# Nanobody variants against thioredoxin-like protein 4A

The starting design was a 112-residue nanobody (VHH), modelled against a mostly nonpolar patch of Colletotrichum thioredoxin-like protein 4A, possibly one domain of the protein.

Target: MGSIVIPHLNSGWHVDQAILSEEERLVVIRFGRDADPSCMQQDEVLYRISERVKNFAVIYVCDIDQVPDFNQMYELYDPCTIMFFFRNKHMMVDFGTGNNNKVRRRHNPS

Starting nanobody: EVQLVESGGGLVQAGGSLRLSCVASGITSKIFFMAWYRQPPGNERDWVATILGERIFYADSVKGRFTVSRDNAKNTLYLQMNSLEPEDTATYYCWDFFDDIWGQGTLVTVSS

Modelled complex:
Amino acid sequence: MGSIVIPHLNSGWHVDQAILSEEERLVVIRFGRDADPSCMQQDEVLYRISERVKNFAVIYVCDIDQVPDFNQMYELYDPCTIMFFFRNKHMMVDFGTGNNNKVRRRHNPS
Amino acid sequence: EVQLVESGGGLVQAGGSLRLSCVASGITSKIFFMAWYRQPPGNERDWVATILGERIFYADSVKGRFTVSRDNAKNTLYLQMNSLEPEDTATYYCWDFFDDIWGQGTLVTVSS
């Protein structure tokens, strides 16, 4: 249900405009598919926290099949990827996996 | 499971300083995306500061007076509060983005 209510970015242009429109806030984009169970789980968390983070962040979702523009560039090979952008740059994340360009979900295996 | 425990609150005179700690247990990676919030008596919880990777963001009301830092060896997030004002009186909470959990809070009282 969270995936339905989170603003969708429906084209590469919309993704670019969302990132460029924020001078002082973090832009959070979930790349994936609304119907994927891992995206659904993540989107519920994102929706729940959206008011809490509004002073420093805005949250969007983007379908990687409908908007493939970034798939190779950002290596969007996982079913659900959360990326953080500040002033038109993505932020590096080190979860000890060697991939510093994306935020990984929690490592709770079960 | 991730748990957050704040400490370091207390009574301090205006102009004074306090350092708050938030110890995170059960976190699967080093401290990456966490925030400090505060709830003044009888009011809603307000954002204070956020750490995200190497970036730190501050609310306008605390810029220049409060500093966030972390010690990943101890899984601890700190809030150094200087030049405290009576308006800073609140229960201070740390919050973790990935698990969407709060600590129980630590009370800071700033007397005039």
């Amino acid at each position: 249900m969270g995936s339905i209510v989170i603003p969708h970015l429906n084209s590469g242009w919309h993704v670019d405009q969302a990132i460029l429109s924020e001078e002082e806030r973090l832009v959070v984009i979930r790349f994936g598919r609304d119907a994927d169970p891992s995206c659904m789980q993540q989107d519920e968390v994102l929706y729940r926290i959206s008011e809490r983070v509004k002073n420093f962040a805005v949250i969007y979702v983007c379908d990687i099949d409908q908007v493939p523009d970034f798939n190779q560039m950002y290596e969007l090979y996982d079913p659900c990827t959360i990326m953080f952008f500040f002033r038109n740059k993505h932020m590096m994340v080190d979860f000890g996996t060697g991939n510093n360009n994306k935020v990984r979900r929690r490592h709770n295996p079960s | 499971e991730v748990q957050l425990v704040e400490s370091g609150g207390g009574l301090v005179q205006a102009g004074g300083s306090l350092r708050l700690s938030c110890v995170a247990s059960g976190i699967t990676s080093k401290i990456f995306f966490m925030a400090w919030y505060r709830q003044p008596p009888g009011n809603e919880r307000d954002w204070v500061a956020t750490i995200l990777g190497e970036r730190i963001f501050y609310a306008d009301s605390v810029k220049g007076r409060f500093t966030v830092s972390r010690d990943n060896a101890k899984n601890t997030l700190y809030l150094q509060m200087n030049s405290l004002e009576p308006e800073d009186t609140a229960t201070y909470y740390c919050w973790d983005f990935f698990d969407d959990i709060w600590g129980q809070g630590t009370l800071v009282t700033v007397s005039s």

Numbering is sequential along each chain, without an antibody scheme. All structures and binding effects here were predicted, and none was measured.

The nanobody's CDR1 lay against target V93 and F95, with its F33 reaching target L26, F56 and F84. CDR2 covered much of that patch plus target F86 and M91. CDR3 met the target helix carrying I49, where binder D100 formed salt bridges with R48 and R52. Each variant was built on and compared with the best design so far, called the template.

## 1. T28→V + D100→F

This variant ranked worse. T28 in CDR1 had made no steady contact, whereas D100 had paired with target R48 and R52. Phenylalanine cannot form those salt bridges, but the variant had no reliable pose, so the cause remained uncertain.

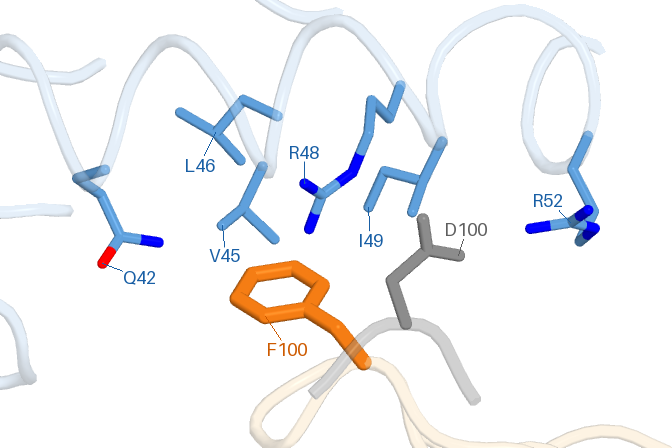
D100→F near target R48, I49 and R52, with the old side chain gray, the new one orange and target residues blue. Only one of the repeated predictions is pictured each time, with dashes for its possible hydrogen bonds; only those that persist from model to model count as bonds in the text.

## 2. L52→A

L52→A brought a large predicted gain and became the template. The CDR2 leucine had packed against target L26, F84 and M91, while alanine only grazed L26 and M91. Less contact did better, suggesting that leucine had crowded this spot.

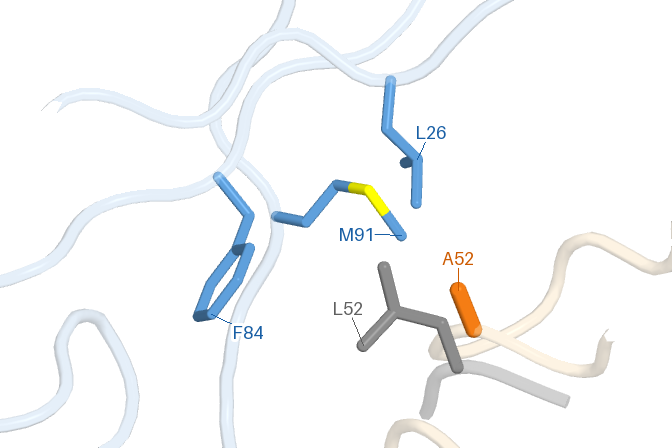
L52→A beside target L26, F84 and M91.

## 3. F32→Y + R55→Y

The ranking hardly moved, and the template stayed. In CDR1, Y32 kept contact with target V93 but lost F84. In CDR2, Y55 still lay against target F86 and removed a positive charge near target R87. These effects may have cancelled.

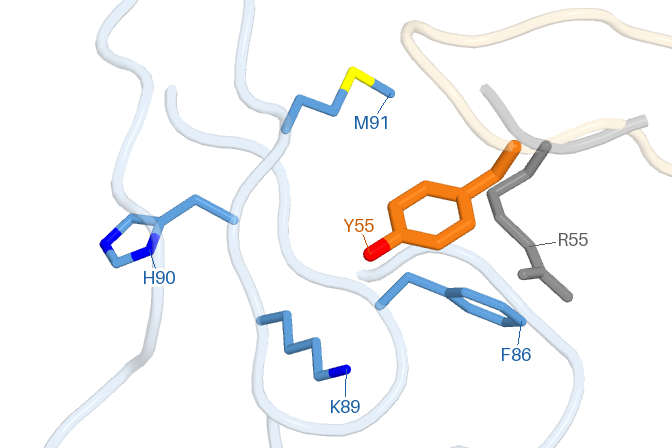
R55→Y near target F86, K89 and M91.

## 4. F33→I + F57→L

This pair came out level and was not kept. I33 held only target F84, losing L26 and F56, and L57 in CDR2 kept target F86 but lost F56. New contacts from binder K30 to target F95 and binder F97 to target V53 may have compensated, although binder R55 also approached the like-charged target K89.

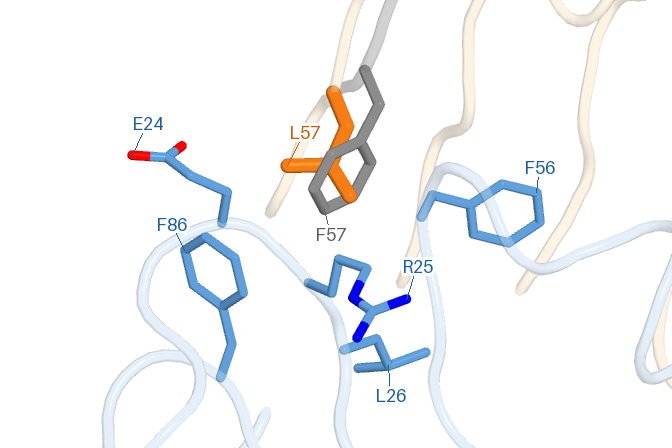
F57→L near target L26, F56 and F86.

## 5. F57→L + W95→M

The variant came out behind in the prediction. In CDR3, W95 had spanned target I49, R52 and V53, but methionine reached only R52. L57 added target L26 to its contacts. The pose shifted, separating binder Y37 from target R52 and moving binder F97 from target F84 to V53 and F56. That rearrangement may explain the loss.

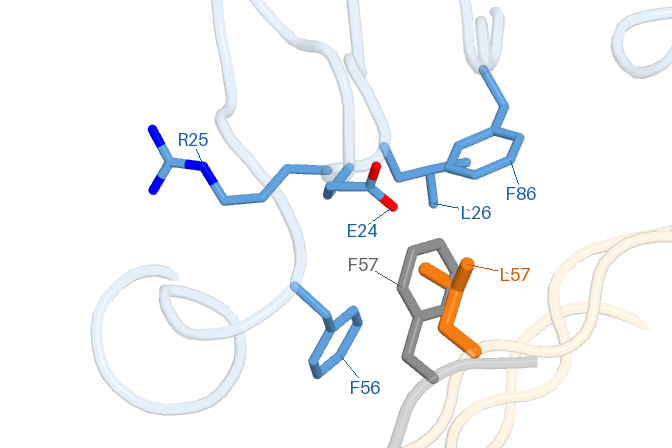
F57→L with target E24, L26, F56 and F86.

## 6. S29→N

S29→N left the ranking essentially unchanged and was dropped. Both small polar side chains rested against target F95, so the added amide appeared to offer nothing new.

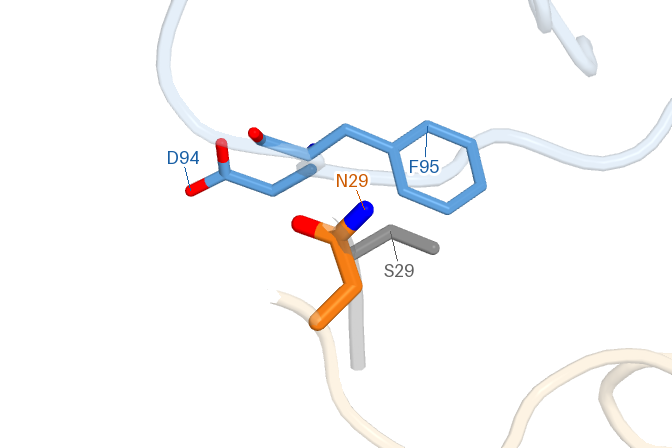
S29→N beside target D94 and F95.

## 7. S29→A + F98→D

These swaps gave a predicted loss. A29 lost steady contact with target F95. In CDR3, F98 had packed against target F84 and V103, whereas aspartate met only F95. Putting a charge among nonpolar groups was a plausible cost, though binder R55 also drew close to target K89.

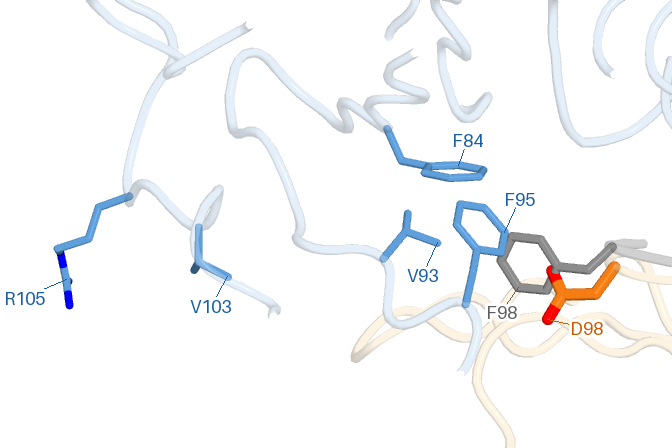
F98→D among target F84, F95 and V103.

## 8. S29→G + R55→I

The pair ranked better and joined the template. G29 only brushed target F95 and T97. I55 kept target F86, added M91 and removed the positive charge near target R87. A nonpolar side chain plausibly suited that surface, but glycine's share of the gain was not isolated.

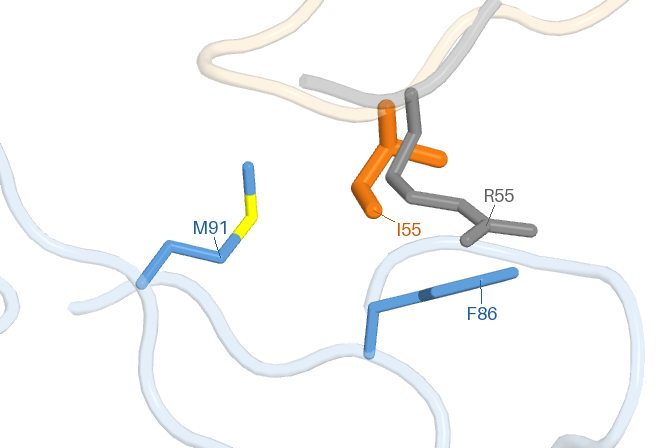
R55→I against target F86 and M91.

## 9. I55→M + F97→E

A large predicted loss followed, and the model could not place the variant reliably. I55 had covered target F86 and M91, and F97 in CDR3 had sat against target I49 and F84. Methionine remained nonpolar, making glutamate's charge on a hydrophobic patch the likelier culprit.

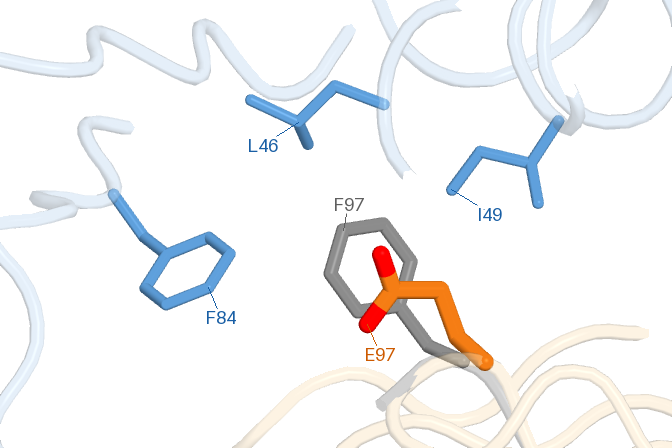
F97→E near target L46, I49 and F84.

## 10. F97→Y

This single swap ranked worse. Tyrosine kept target I49 and F84 and added L46, but neighboring binder F98 lost target F84. The hydroxyl may have been hard to accommodate in such nonpolar surroundings.

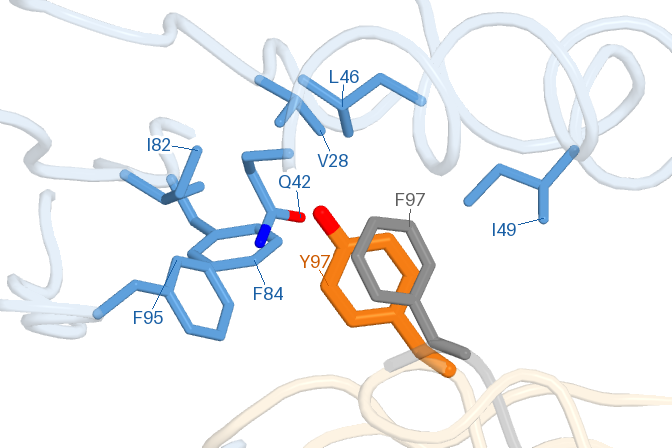
F97→Y among target L46, I49, I82 and F84.

## 11. A52→I + I55→L

The variant fell behind the template in the prediction. L55 kept the contacts with target F86 and M91. Where alanine had made only light contact, I52 packed against target L26, F56 and M91. Together with variant 2, this suggested that bulk at position 52 was unwelcome.

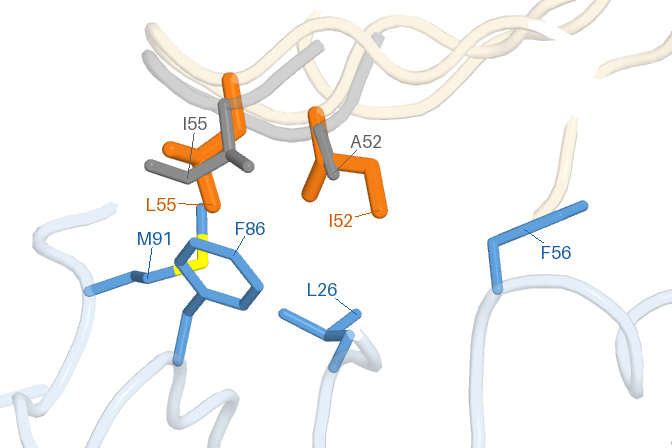
A52→I + I55→L against target L26, F56, F86 and M91.

## 12. D100→T

D100→T ranked about the same and was not adopted. Threonine replaced the salt bridges to target R48 and R52 with a hydrogen bond to R48, and still touched target I49. A small neutral polar group was apparently sufficient.

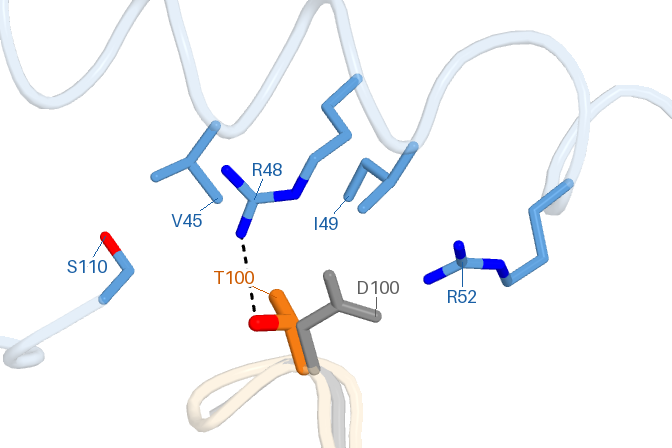
D100→T near target R48, I49 and R52.

## 13. I55→V

The prediction showed no real change, so isoleucine stayed. The shorter valine held target F86 but lost M91, suggesting that this second contact mattered little.

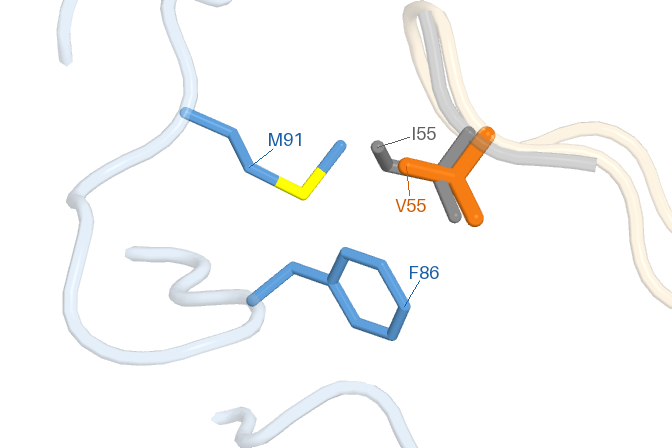
I55→V beside target F86 and M91.

## 14. F33→K + D100→K

This variant ranked far worse and had no dependable pose. F33 had nestled among target L26, F56 and F84, and D100 had paired with target R48 and R52. In that arrangement, one lysine would enter a hydrophobic cluster and the other would face like charges. Either could have been responsible.

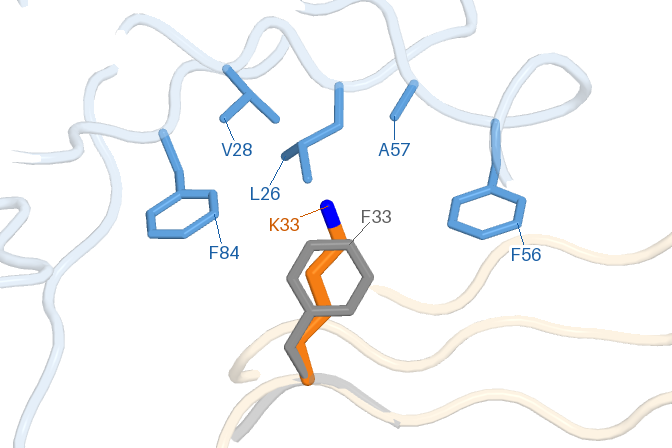
F33→K near target L26, F56 and F84, with the variant laid onto the template's pose.

## 15. W95→N

The swap was neutral in the prediction and was not kept. Asparagine traded packing on target I49, R52 and V53 for a hydrogen bond to R52. Elsewhere, binder F32 and A52 gained contacts while binder F33, F97 and D100 lost some. Tryptophan therefore seemed replaceable, perhaps because of the new bond.

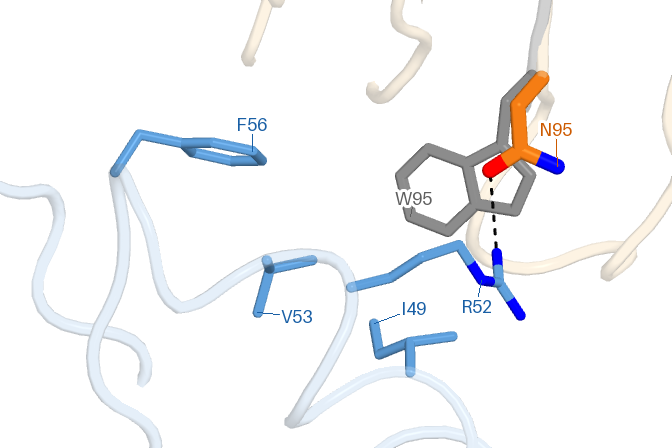
W95→N near target I49, R52 and V53.

## 16. K30→N + F32→W

These CDR1 swaps came out ahead in the prediction and formed the new template. K30's salt bridge with target D94 gave way to N30 packing against target F95 and hydrogen bonding to its backbone, including a backbone-to-backbone bond. W32 kept target F84, M92 and V93, added M91 and F95, and hydrogen bonded to the M92 backbone. Both residues probably helped secure this target loop, though neither was tested alone.

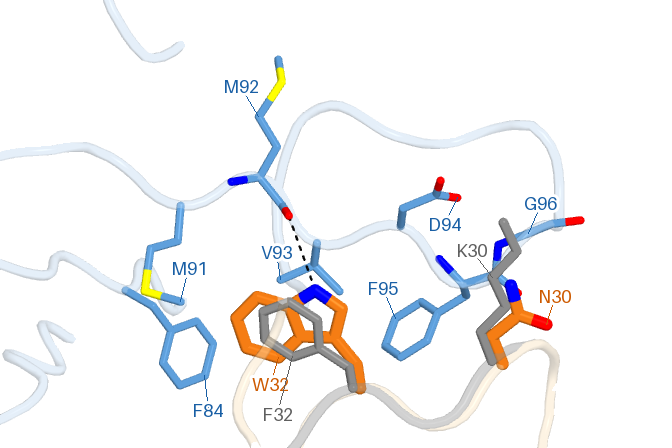
K30→N + F32→W along target F84 and M91 to G96.

## 17. N30→Q + W32→R

The result was a predicted loss. The longer Q30 lost the bonds to target F95 and only skimmed D94. R32 lay along target V93, D94 and F95, giving up F84, M91 and M92. Losing both backbone bonding and aromatic packing probably loosened the fit.

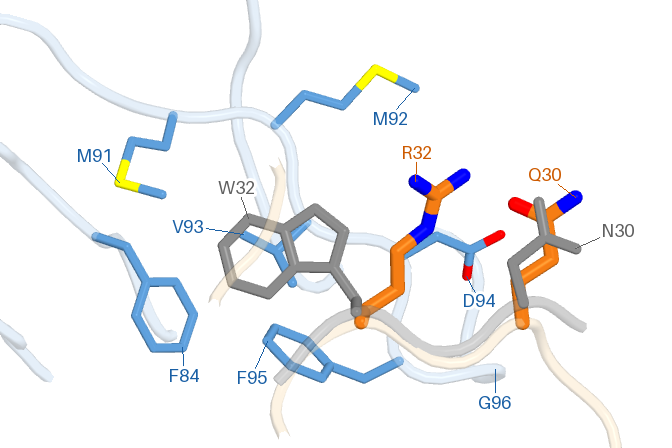
N30→Q + W32→R near target M92, V93, D94 and F95.

## 18. G29→S + F57→D

This pair ranked worse. Like glycine, S29 made only glancing contacts. F57 had packed against target F56 and F86, whereas aspartate merely brushed target E24, N55 and F56, a poor chemical match near the acidic E24. Binder N30 also lost its backbone-to-backbone bond with target F95, and binder W32 lost contact with that residue. Either swap could have contributed.

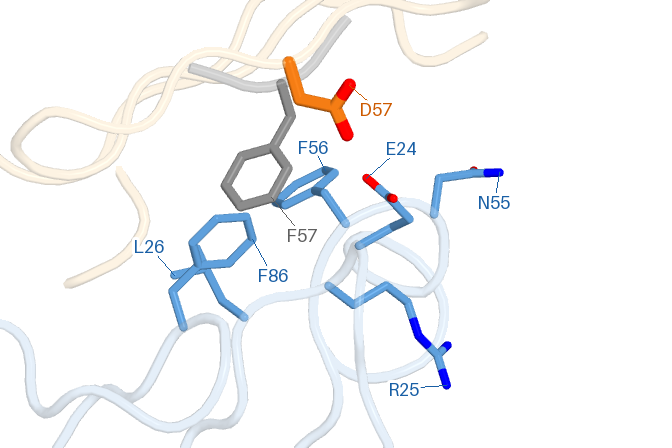
F57→D near target E24, N55, F56 and F86.

## The final design and what the target favored

The best design was variant 16, carrying S29→G + K30→N + F32→W + L52→A + R55→I. It ranked far better than the start, with a confidently predicted interface.

Final nanobody: EVQLVESGGGLVQAGGSLRLSCVASGITGNIWFMAWYRQPPGNERDWVATIAGEIIFYADSVKGRFTVSRDNAKNTLYLQMNSLEPEDTATYYCWDFFDDIWGQGTLVTVSS

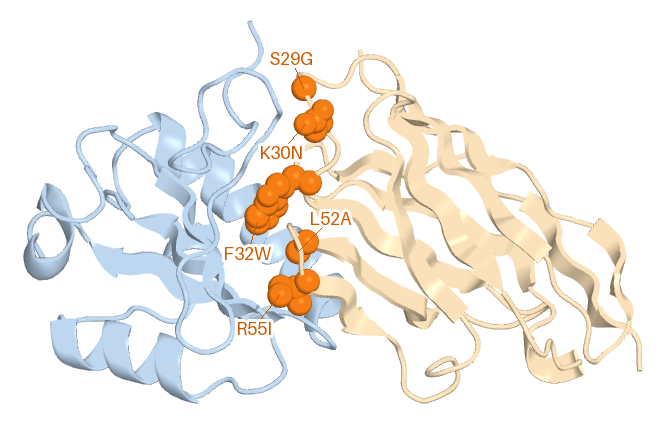
The final complex, with the target pale blue, the nanobody pale orange and changed side chains as orange spheres.

The predictions favored nonpolar cover over target L26, I49, F56, F84 and F86, supplied by binder F33, F57, F97 and F98, with isoleucine or valine at binder position 55. They also favored a small residue at binder position 52, the clearest single improvement. Along target M91 to F95, they preferred binder N30 and W32 together, combining backbone hydrogen bonds with broad packing, in a design with glycine at 29.

Near target R48 and R52, aspartate or threonine served at binder position 100, and tryptophan or asparagine at 95. Framework Y37, W47 and W102 lined the interface but were never varied.

The predictions disfavored bulk at binder position 52 and tyrosine at 97. Variants with charges at binder positions 32, 33, 57, 97 or 98, or with phenylalanine or lysine at 100, also ranked worse, although each carried a second swap.